# A nanobody against a bacterial HicB family antitoxin

The nanobody covers a surface of the type II toxin-antitoxin system HicB family antitoxin that has three parts: an exposed β-strand with the loop leading into it, an acidic turn, and a helix bearing both aliphatic and acidic side chains. All structures and binding effects here are computed predictions, not experimental measurements.

Target sequence: MGQKSSNPDHYTYRVIWSEEDGEYVGLCAEYPSLSYLAPAGGEVLEGISALVRDVAADLAASGESAR

Starting nanobody: EVQLVESGGGLVQPGGSLRLSCAASGRNISKYTLAWYRQAPGKGRELVAGINSKGRTNYADSVKGRFTISRDNAKNTLYLQMNSLRPEDTAVYYCVAARGILSRERWRNEDLYPYWGQGTLVTVSS

A model of the two together, with the target as the first chain:
């Protein structure tokens, strides 16, 4: 449907391994350009989710300012 | 909103040195991945060097050992020290920024950087 949770904790997150960096990479389906690296999977999940929350808040504020 | 302004470009002889600076404003860059891209006339943009918020760096093979990327989070500034310059280094150099921590593979993807400076021209010629 057209309605989505405004709560980024409900978004789809992935954790993958980076051979080049020797660390885990956190990704978010709703914001595919964002990523976060950490040595532990739990840490990377926390990092990407916090990043997505910050970006989503910034976009909401920017959208209001632009209109 | 991050605004980026490059400076330090100019004309230099082969073998010379230049130091580029990139002043950021609007937001503190401490949690950003920062990089320098360059574009030679008639060519595409390519990664020169990147540095993430954890201090990890990545360099294009063509500049390894000659260029050094650094950041000063207190001054909200990114630097590129360019030594042993060659005519092939002639390009417009861009300061770029992205939120988060990019893997080395993603550093090379210019589409992941929403913030770009206006560029500063470096010309290496006799």
């Amino acid at each position: 449907m057209g309605q989505k949770s405004s709560n980024p904790d409900h978004y789809t997150y992935r954790v993958i391994w980076s051979e080049e960096d020797g660390e885990y990479v956190g990704l978010c389906a709703e914001y595919p350009s964002l990523s976060y690296l950490a040595p532990a999977g739990g840490e990377v999940l926390e990092g990407i989710s916090a990043l997505v929350r910050d970006v989503a808040a910034d976009l909401a504020a920017s959208g209001e300012s632009a209109r | 909103e991050v605004q980026l302004v490059e400076s330090g470009g100019g004309l230099v002889q082969p073998g010379g040195s230049l130091r580029l600076s990139c002043a950021a404003s609007g937001r503190n860059i401490s949690k950003y991945t920062l990089a320098w891209y360059r574009q030679a006339p008639g060519k595409g943009r390519e990664l020169v060097a990147g540095i993430n918020s954890k201090g990890r760096t990545n360099y294009a093979d063509s500049v390894k050992g000659r260029f050094t990327i650094s950041r000063d989070n207190a001054k909200n500034t990114l630097y590129l020290q360019m030594n042993s310059l060659r005519p092939e280094d002639t390009a417009v150099y861009y300061c770029v920024a992205a939120r988060g921590i990019l893997s080395r593979e993603r550093w090379r993807n210019e589409d992941l950087y929403p913030y770009w400076g206006q560029g500063t021209l470096v010309t290496v010629s006799s």

Numbering is sequential along each chain, not by antibody convention, and residues belong to the nanobody unless marked as the target's. Each mutant is compared with the parent sequence, the best design so far, which changes only where stated.

## 1. Arg106Asn

Arg106 in CDR3 lies against target Leu27 and Ser35, hydrogen bonding to that serine and the target's Pro32 backbone. The mutant is predicted to bind worse. It has no reliable placement, perhaps because asparagine is too short to span these partners.

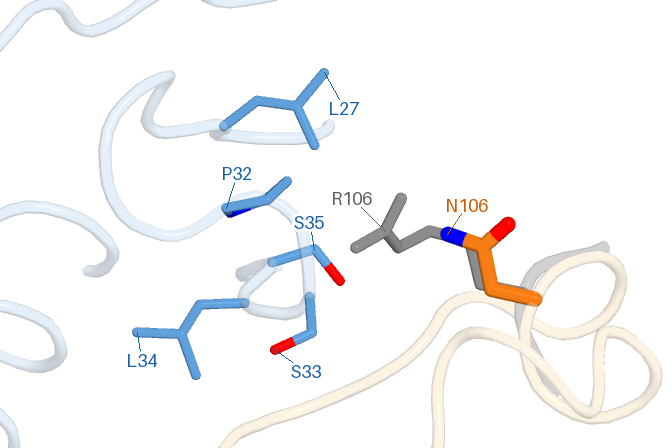
Arg106Asn near target Leu27, Pro32 and Ser35, with the old side chain gray, the new one orange and target residues blue. In every panel, a dashed line is a polar contact in that particular model; the discussion ignores those that don't recur across predictions.

## 2. Gly100Asp

Gly100 in CDR3 grazes target Ser35 and Leu51. With aspartate, the nanobody is predicted to bind worse. The complex becomes uncertain; a charged side chain may be hard to accommodate beside the leucine.

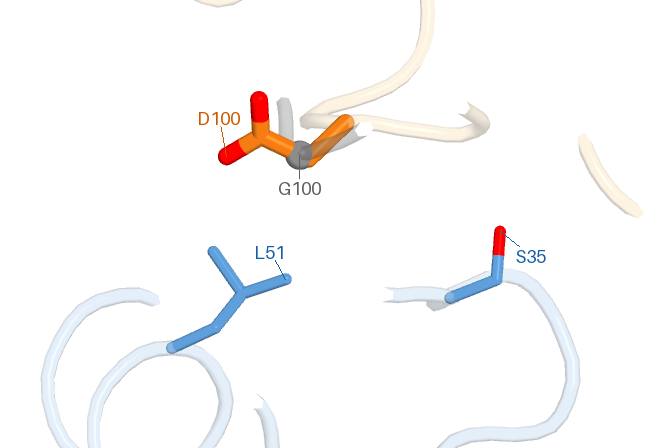
Gly100Asp beside target Ser35 and Leu51.

## 3. Lys54Tyr

Lys54 in CDR2 donates a hydrogen bond to the backbone of target Leu37. Predicted binding is worse with tyrosine. No convincing arrangement emerges, and a bulky ring may be unable to mimic the flexible amine.

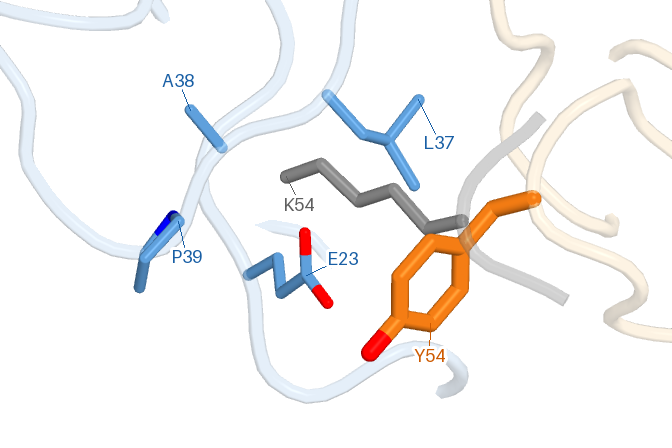
Lys54Tyr near target Glu23 and Leu37.

## 4. Gly100Pro

Proline replaces the glycine lying lightly against target Ser35 and Leu51. This mutant is predicted to bind worse and cannot be placed with confidence. Together with the aspartate result, this suggests a need for glycine's small size or backbone freedom.

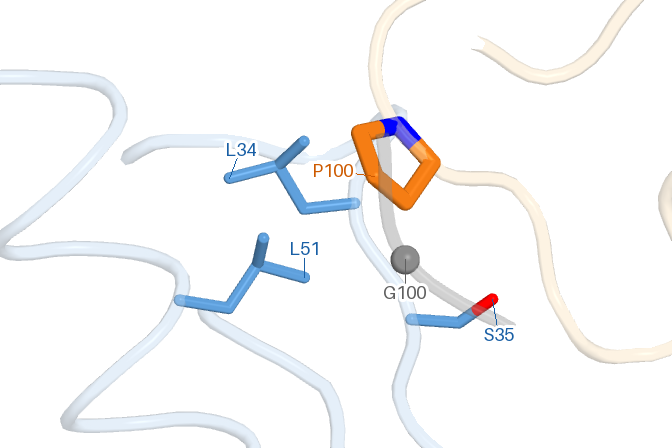
Gly100Pro with target Leu34, Ser35 and Leu51.

## 5. Arg27Asn

Arg27 in CDR1 forms a salt bridge with Asp58 on the target helix. The mutant is predicted to bind better and becomes the parent sequence. Asn27 only brushes the aspartate, and Arg99 loses its packing against target Leu51, so the contacts do not explain the gain. Since Arg99 also pairs with target Asp58, a second arginine may be redundant.

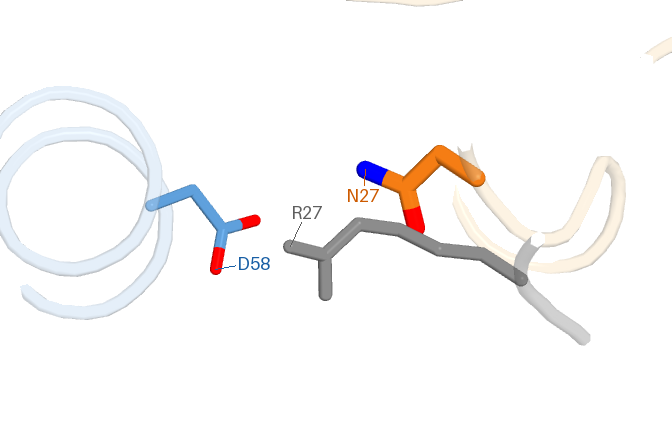
Arg27Asn beside target Asp58.

## 6. Leu102Phe

Leu102 in CDR3 makes marginal contact with target Ser33, Ser35 and Leu37. With phenylalanine, predicted binding is far better, and the mutation joins Arg27Asn in the parent sequence.

The ring touches the same residues just as lightly, but its surroundings shift. Ile101 gains a backbone-to-backbone hydrogen bond with target Leu37 while losing one of its bonds to target Ser35. Arg104 gains a bond to the target's Glu20 backbone, Lys54 switches from target Leu37 to Tyr36, and Ser103 eases off target Leu37. Phenylalanine probably acts indirectly, shaping CDR3 to pair with the strand.

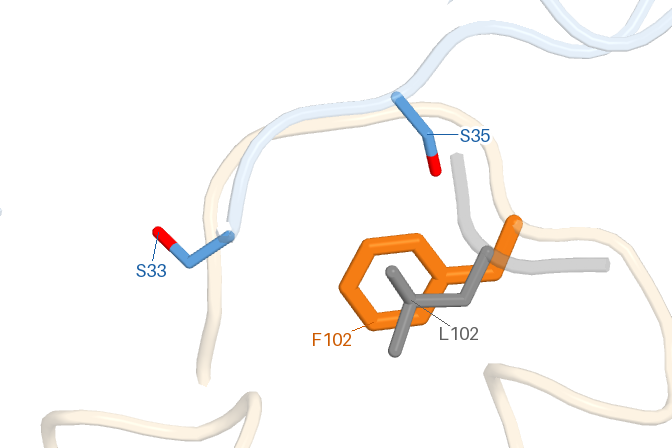
Leu102Phe near target Ser33 and Ser35.

## 7. Lys54Arg

Lys54 now hydrogen bonds to target Tyr36. The arginine mutant is predicted to bind far worse. Arg54 finds no stable partner, and Ile101 loses both backbone pairings and its packing against target Tyr36, while Gly100 and Phe102 take up bonds to target Ser35. The loop appears to slip along the strand, suggesting that lysine's shape matters beyond its charge.

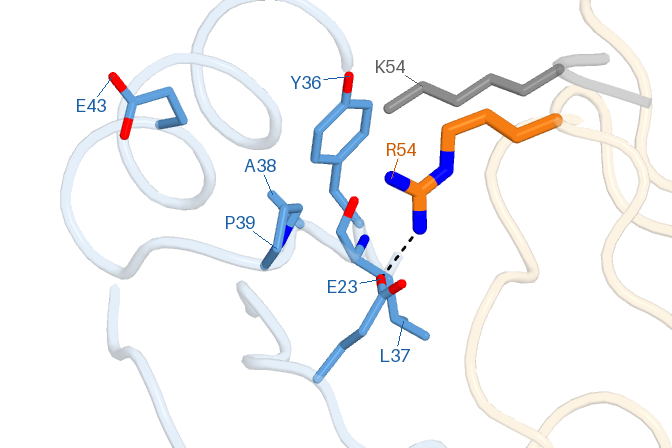
Lys54Arg near target Glu23, Tyr36 and Leu37.

## 8. Asn58Lys

Asn58 in the nanobody's CDR2 has no persistent contact with the target. Lysine here makes predicted binding far worse. Lys58 and Arg56 gain salt bridges with target Glu20 and Asp21, respectively, and Glu105 engages target Ser18, but Lys54 loses its bond to target Tyr36. Exposed ion pairs may offer too little to repay a disturbed fit.

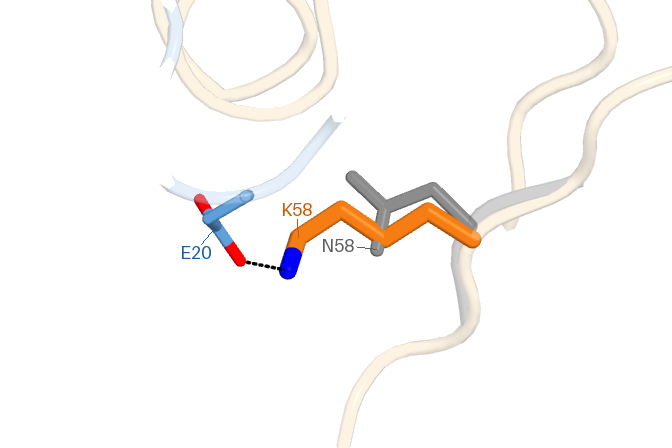
Asn58Lys near target Glu20, with the old binder laid onto the new pose.

## 9. Ile101Thr

Ile101 in CDR3 pairs its backbone with those of target Ser35 and Leu37 and rests against target Tyr36 and Leu37. The mutant is predicted to bind far worse. Threonine still meets both side chains, but trades the backbone pairing with target Leu37 for another bond to target Ser35. Arg104 loses its bond to target Glu20, and Leu112 its packing against target Ser33. Isoleucine's larger nonpolar surface probably keeps the loop seated.

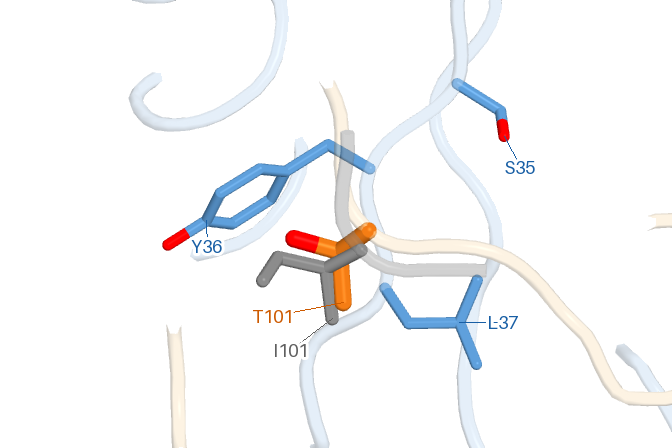
Ile101Thr against target Ser35, Tyr36 and Leu37.

## 10. Ile101Arg

Arginine replaces the same isoleucine over target Tyr36 and Leu37. Predicted binding is far worse, with no dependable model of the complex. Like threonine, arginine brings polarity to a site that seems to prefer hydrocarbon.

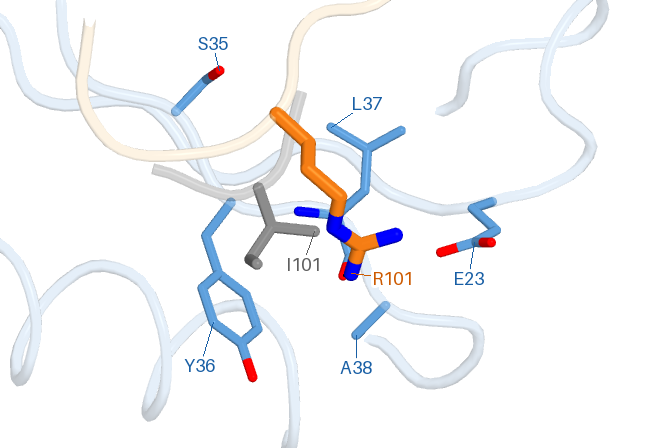
Ile101Arg near target Glu23, Tyr36 and Leu37.

## 11. Ser103Asp

Ser103 in CDR3 skims target Ser18, Asp21, Val25 and Leu37. The aspartate mutant is predicted to bind far worse. Asp103 presses against target Val25 and Leu37 and bonds through its backbone to target Ser35, which Arg106 releases. Its carboxylate also approaches target Asp21, so repulsion and the disturbed arginine are both plausible costs.

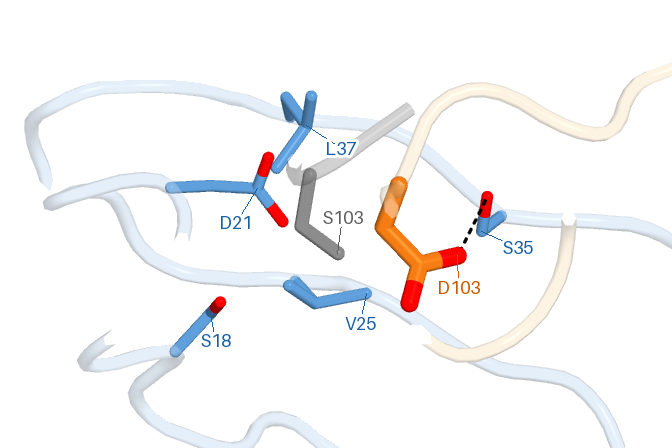
Ser103Asp among target Asp21, Val25, Ser35 and Leu37.

## 12. Glu105Ala

Glu105 in CDR3 only just reaches target Glu20. Predicted binding is essentially unchanged, and the mutation is not kept. Alanine makes equally slight contact, while Arg104 loses its bond to the target's Glu20 backbone. The glutamate seems to contribute little overall.

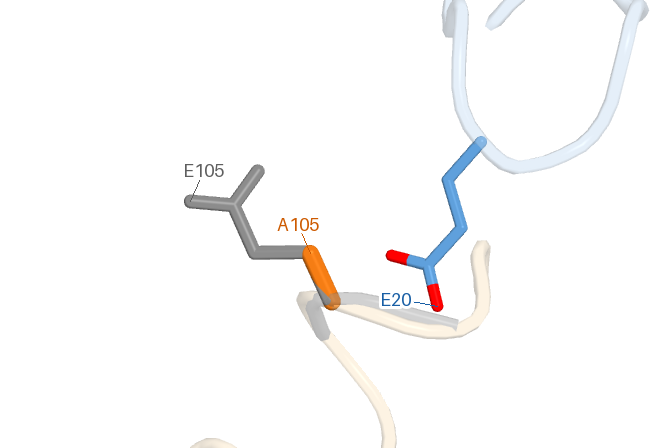
Glu105Ala beside target Glu20.

## 13. Arg106Tyr

Tyrosine replaces the arginine spanning target Leu27, Pro32 and Ser35. The mutant is predicted to bind far worse, and its position on the target is unresolved. Bulk and a hydroxyl apparently cannot replace the several hydrogen bond donors of a guanidinium group.

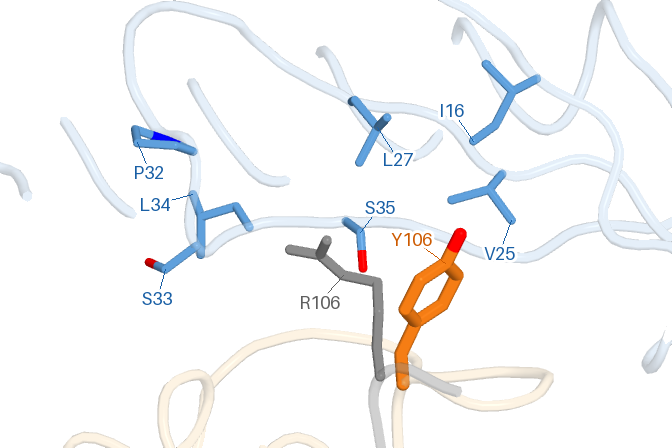
Arg106Tyr laid onto the parent pose, near target Leu27, Pro32 and Ser35.

## 14. Arg99Ser

Arg99 in CDR3 lies across target Leu51 and Val55 and forms a salt bridge with target Asp58. With serine, the nanobody is predicted to bind far worse. No trustworthy pose results; serine presumably supplies neither the aliphatic stem nor the charged tip that suit this helix.

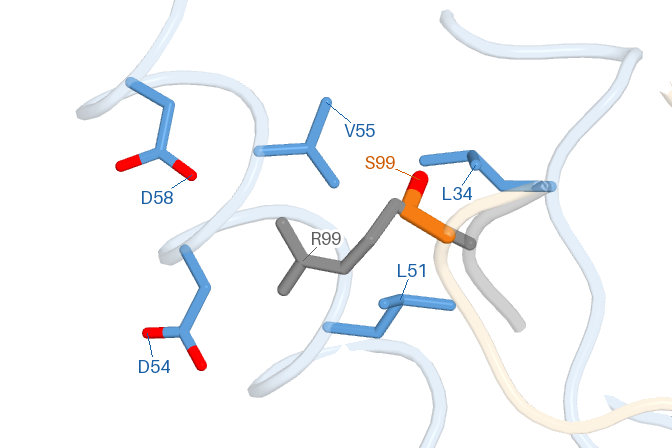
Arg99Ser laid onto the parent pose, near target Leu51, Val55 and Asp58.

## 15. Arg108Val

Arg108 in CDR3 makes an ion pair with target Glu20. Predicted binding is far worse with valine, and the docking is uncertain. Lost charge complementarity is a likely cause, although a branched residue could also reshape the loop.

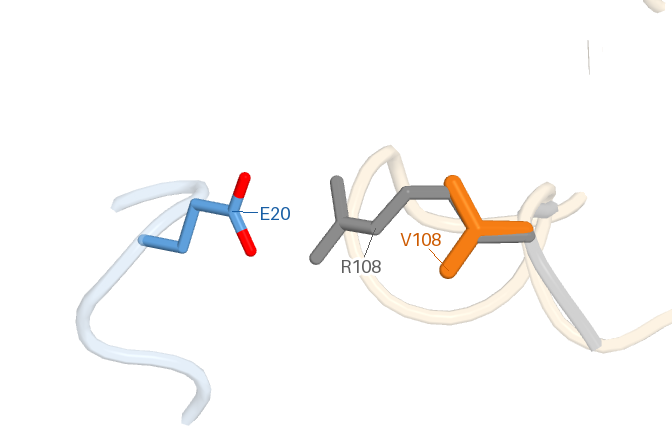
Arg108Val laid onto the parent pose, near target Glu20.

## 16. Phe102Ile

Phe102 lightly touches target Ser33, Ser35 and Leu37. The isoleucine mutant is predicted to bind far worse. Ile102 grazes the latter two, Ile101 shifts a backbone pairing from target Leu37 to Tyr36, and Arg104 and Arg106 each lose a contact. Neither leucine nor isoleucine supports the pairing with target Leu37, which suggests that the aromatic ring organizes the loop.

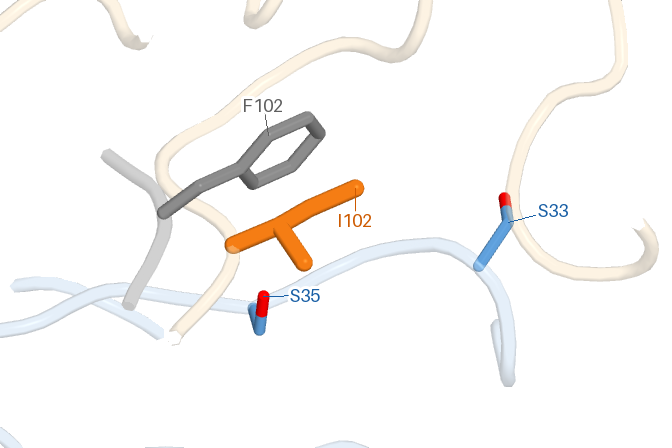
Phe102Ile near target Ser33 and Ser35.

## 17. Arg106Thr

Threonine takes the place of the arginine that contacts target Leu27, Pro32 and Ser35. This mutant is predicted to bind far worse and yields no well-defined complex. As with asparagine and tyrosine, a neutral polar group seems unable to match arginine's combination of reach, charge and hydrogen bonding.

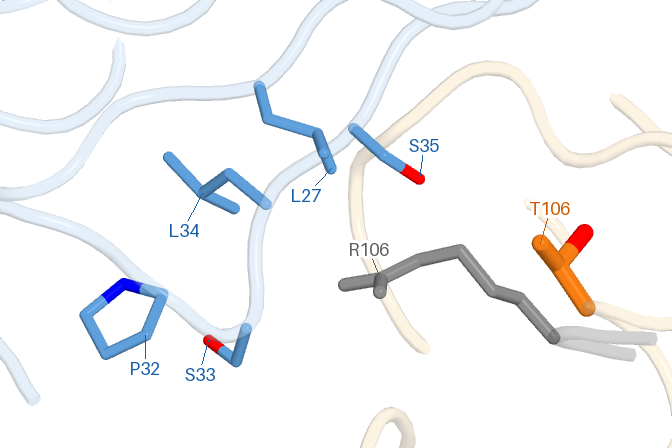
Arg106Thr laid onto the parent pose, near target Leu27, Pro32 and Ser35.

## What the target wants from a binder

The best design carries Arg27Asn and Leu102Phe and is predicted to bind far better than the starting nanobody.

Final sequence: EVQLVESGGGLVQPGGSLRLSCAASGNNISKYTLAWYRQAPGKGRELVAGINSKGRTNYADSVKGRFTISRDNAKNTLYLQMNSLRPEDTAVYYCVAARGIFSRERWRNEDLYPYWGQGTLVTVSS

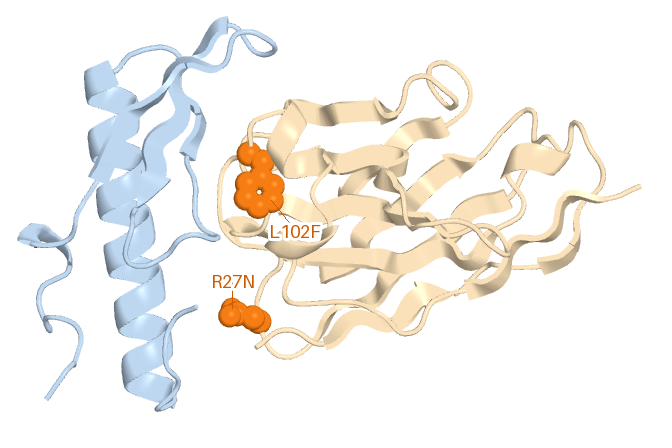
The final complex, with the target pale blue, the nanobody pale orange and its Asn27 and Phe102 side chains as orange spheres.

The predictions favor a CDR3 that pairs its backbone with target Ser35 and Leu37, with nonpolar Ile101 on the strand, flanked by small Gly100 and aromatic Phe102. Arginines surround this core: Arg99 on the helix, Arg106 at the loop before the strand, and Arg108 at the acidic turn. Arg56 and Arg104 also engage the acidic residues, though neither is tested by mutation. Lysine is preferred over arginine or tyrosine at position 54, and asparagine over arginine at 27, while 105 tolerates alanine.

The predictions disfavor aspartate at 100 or 103, proline at 100, polar residues at 101, and the tested replacements of arginines 99, 106 and 108. Nor do they reward salt bridges for their own sake, as Asn58Lys shows: charge appears useful only when the fit along the strand is preserved.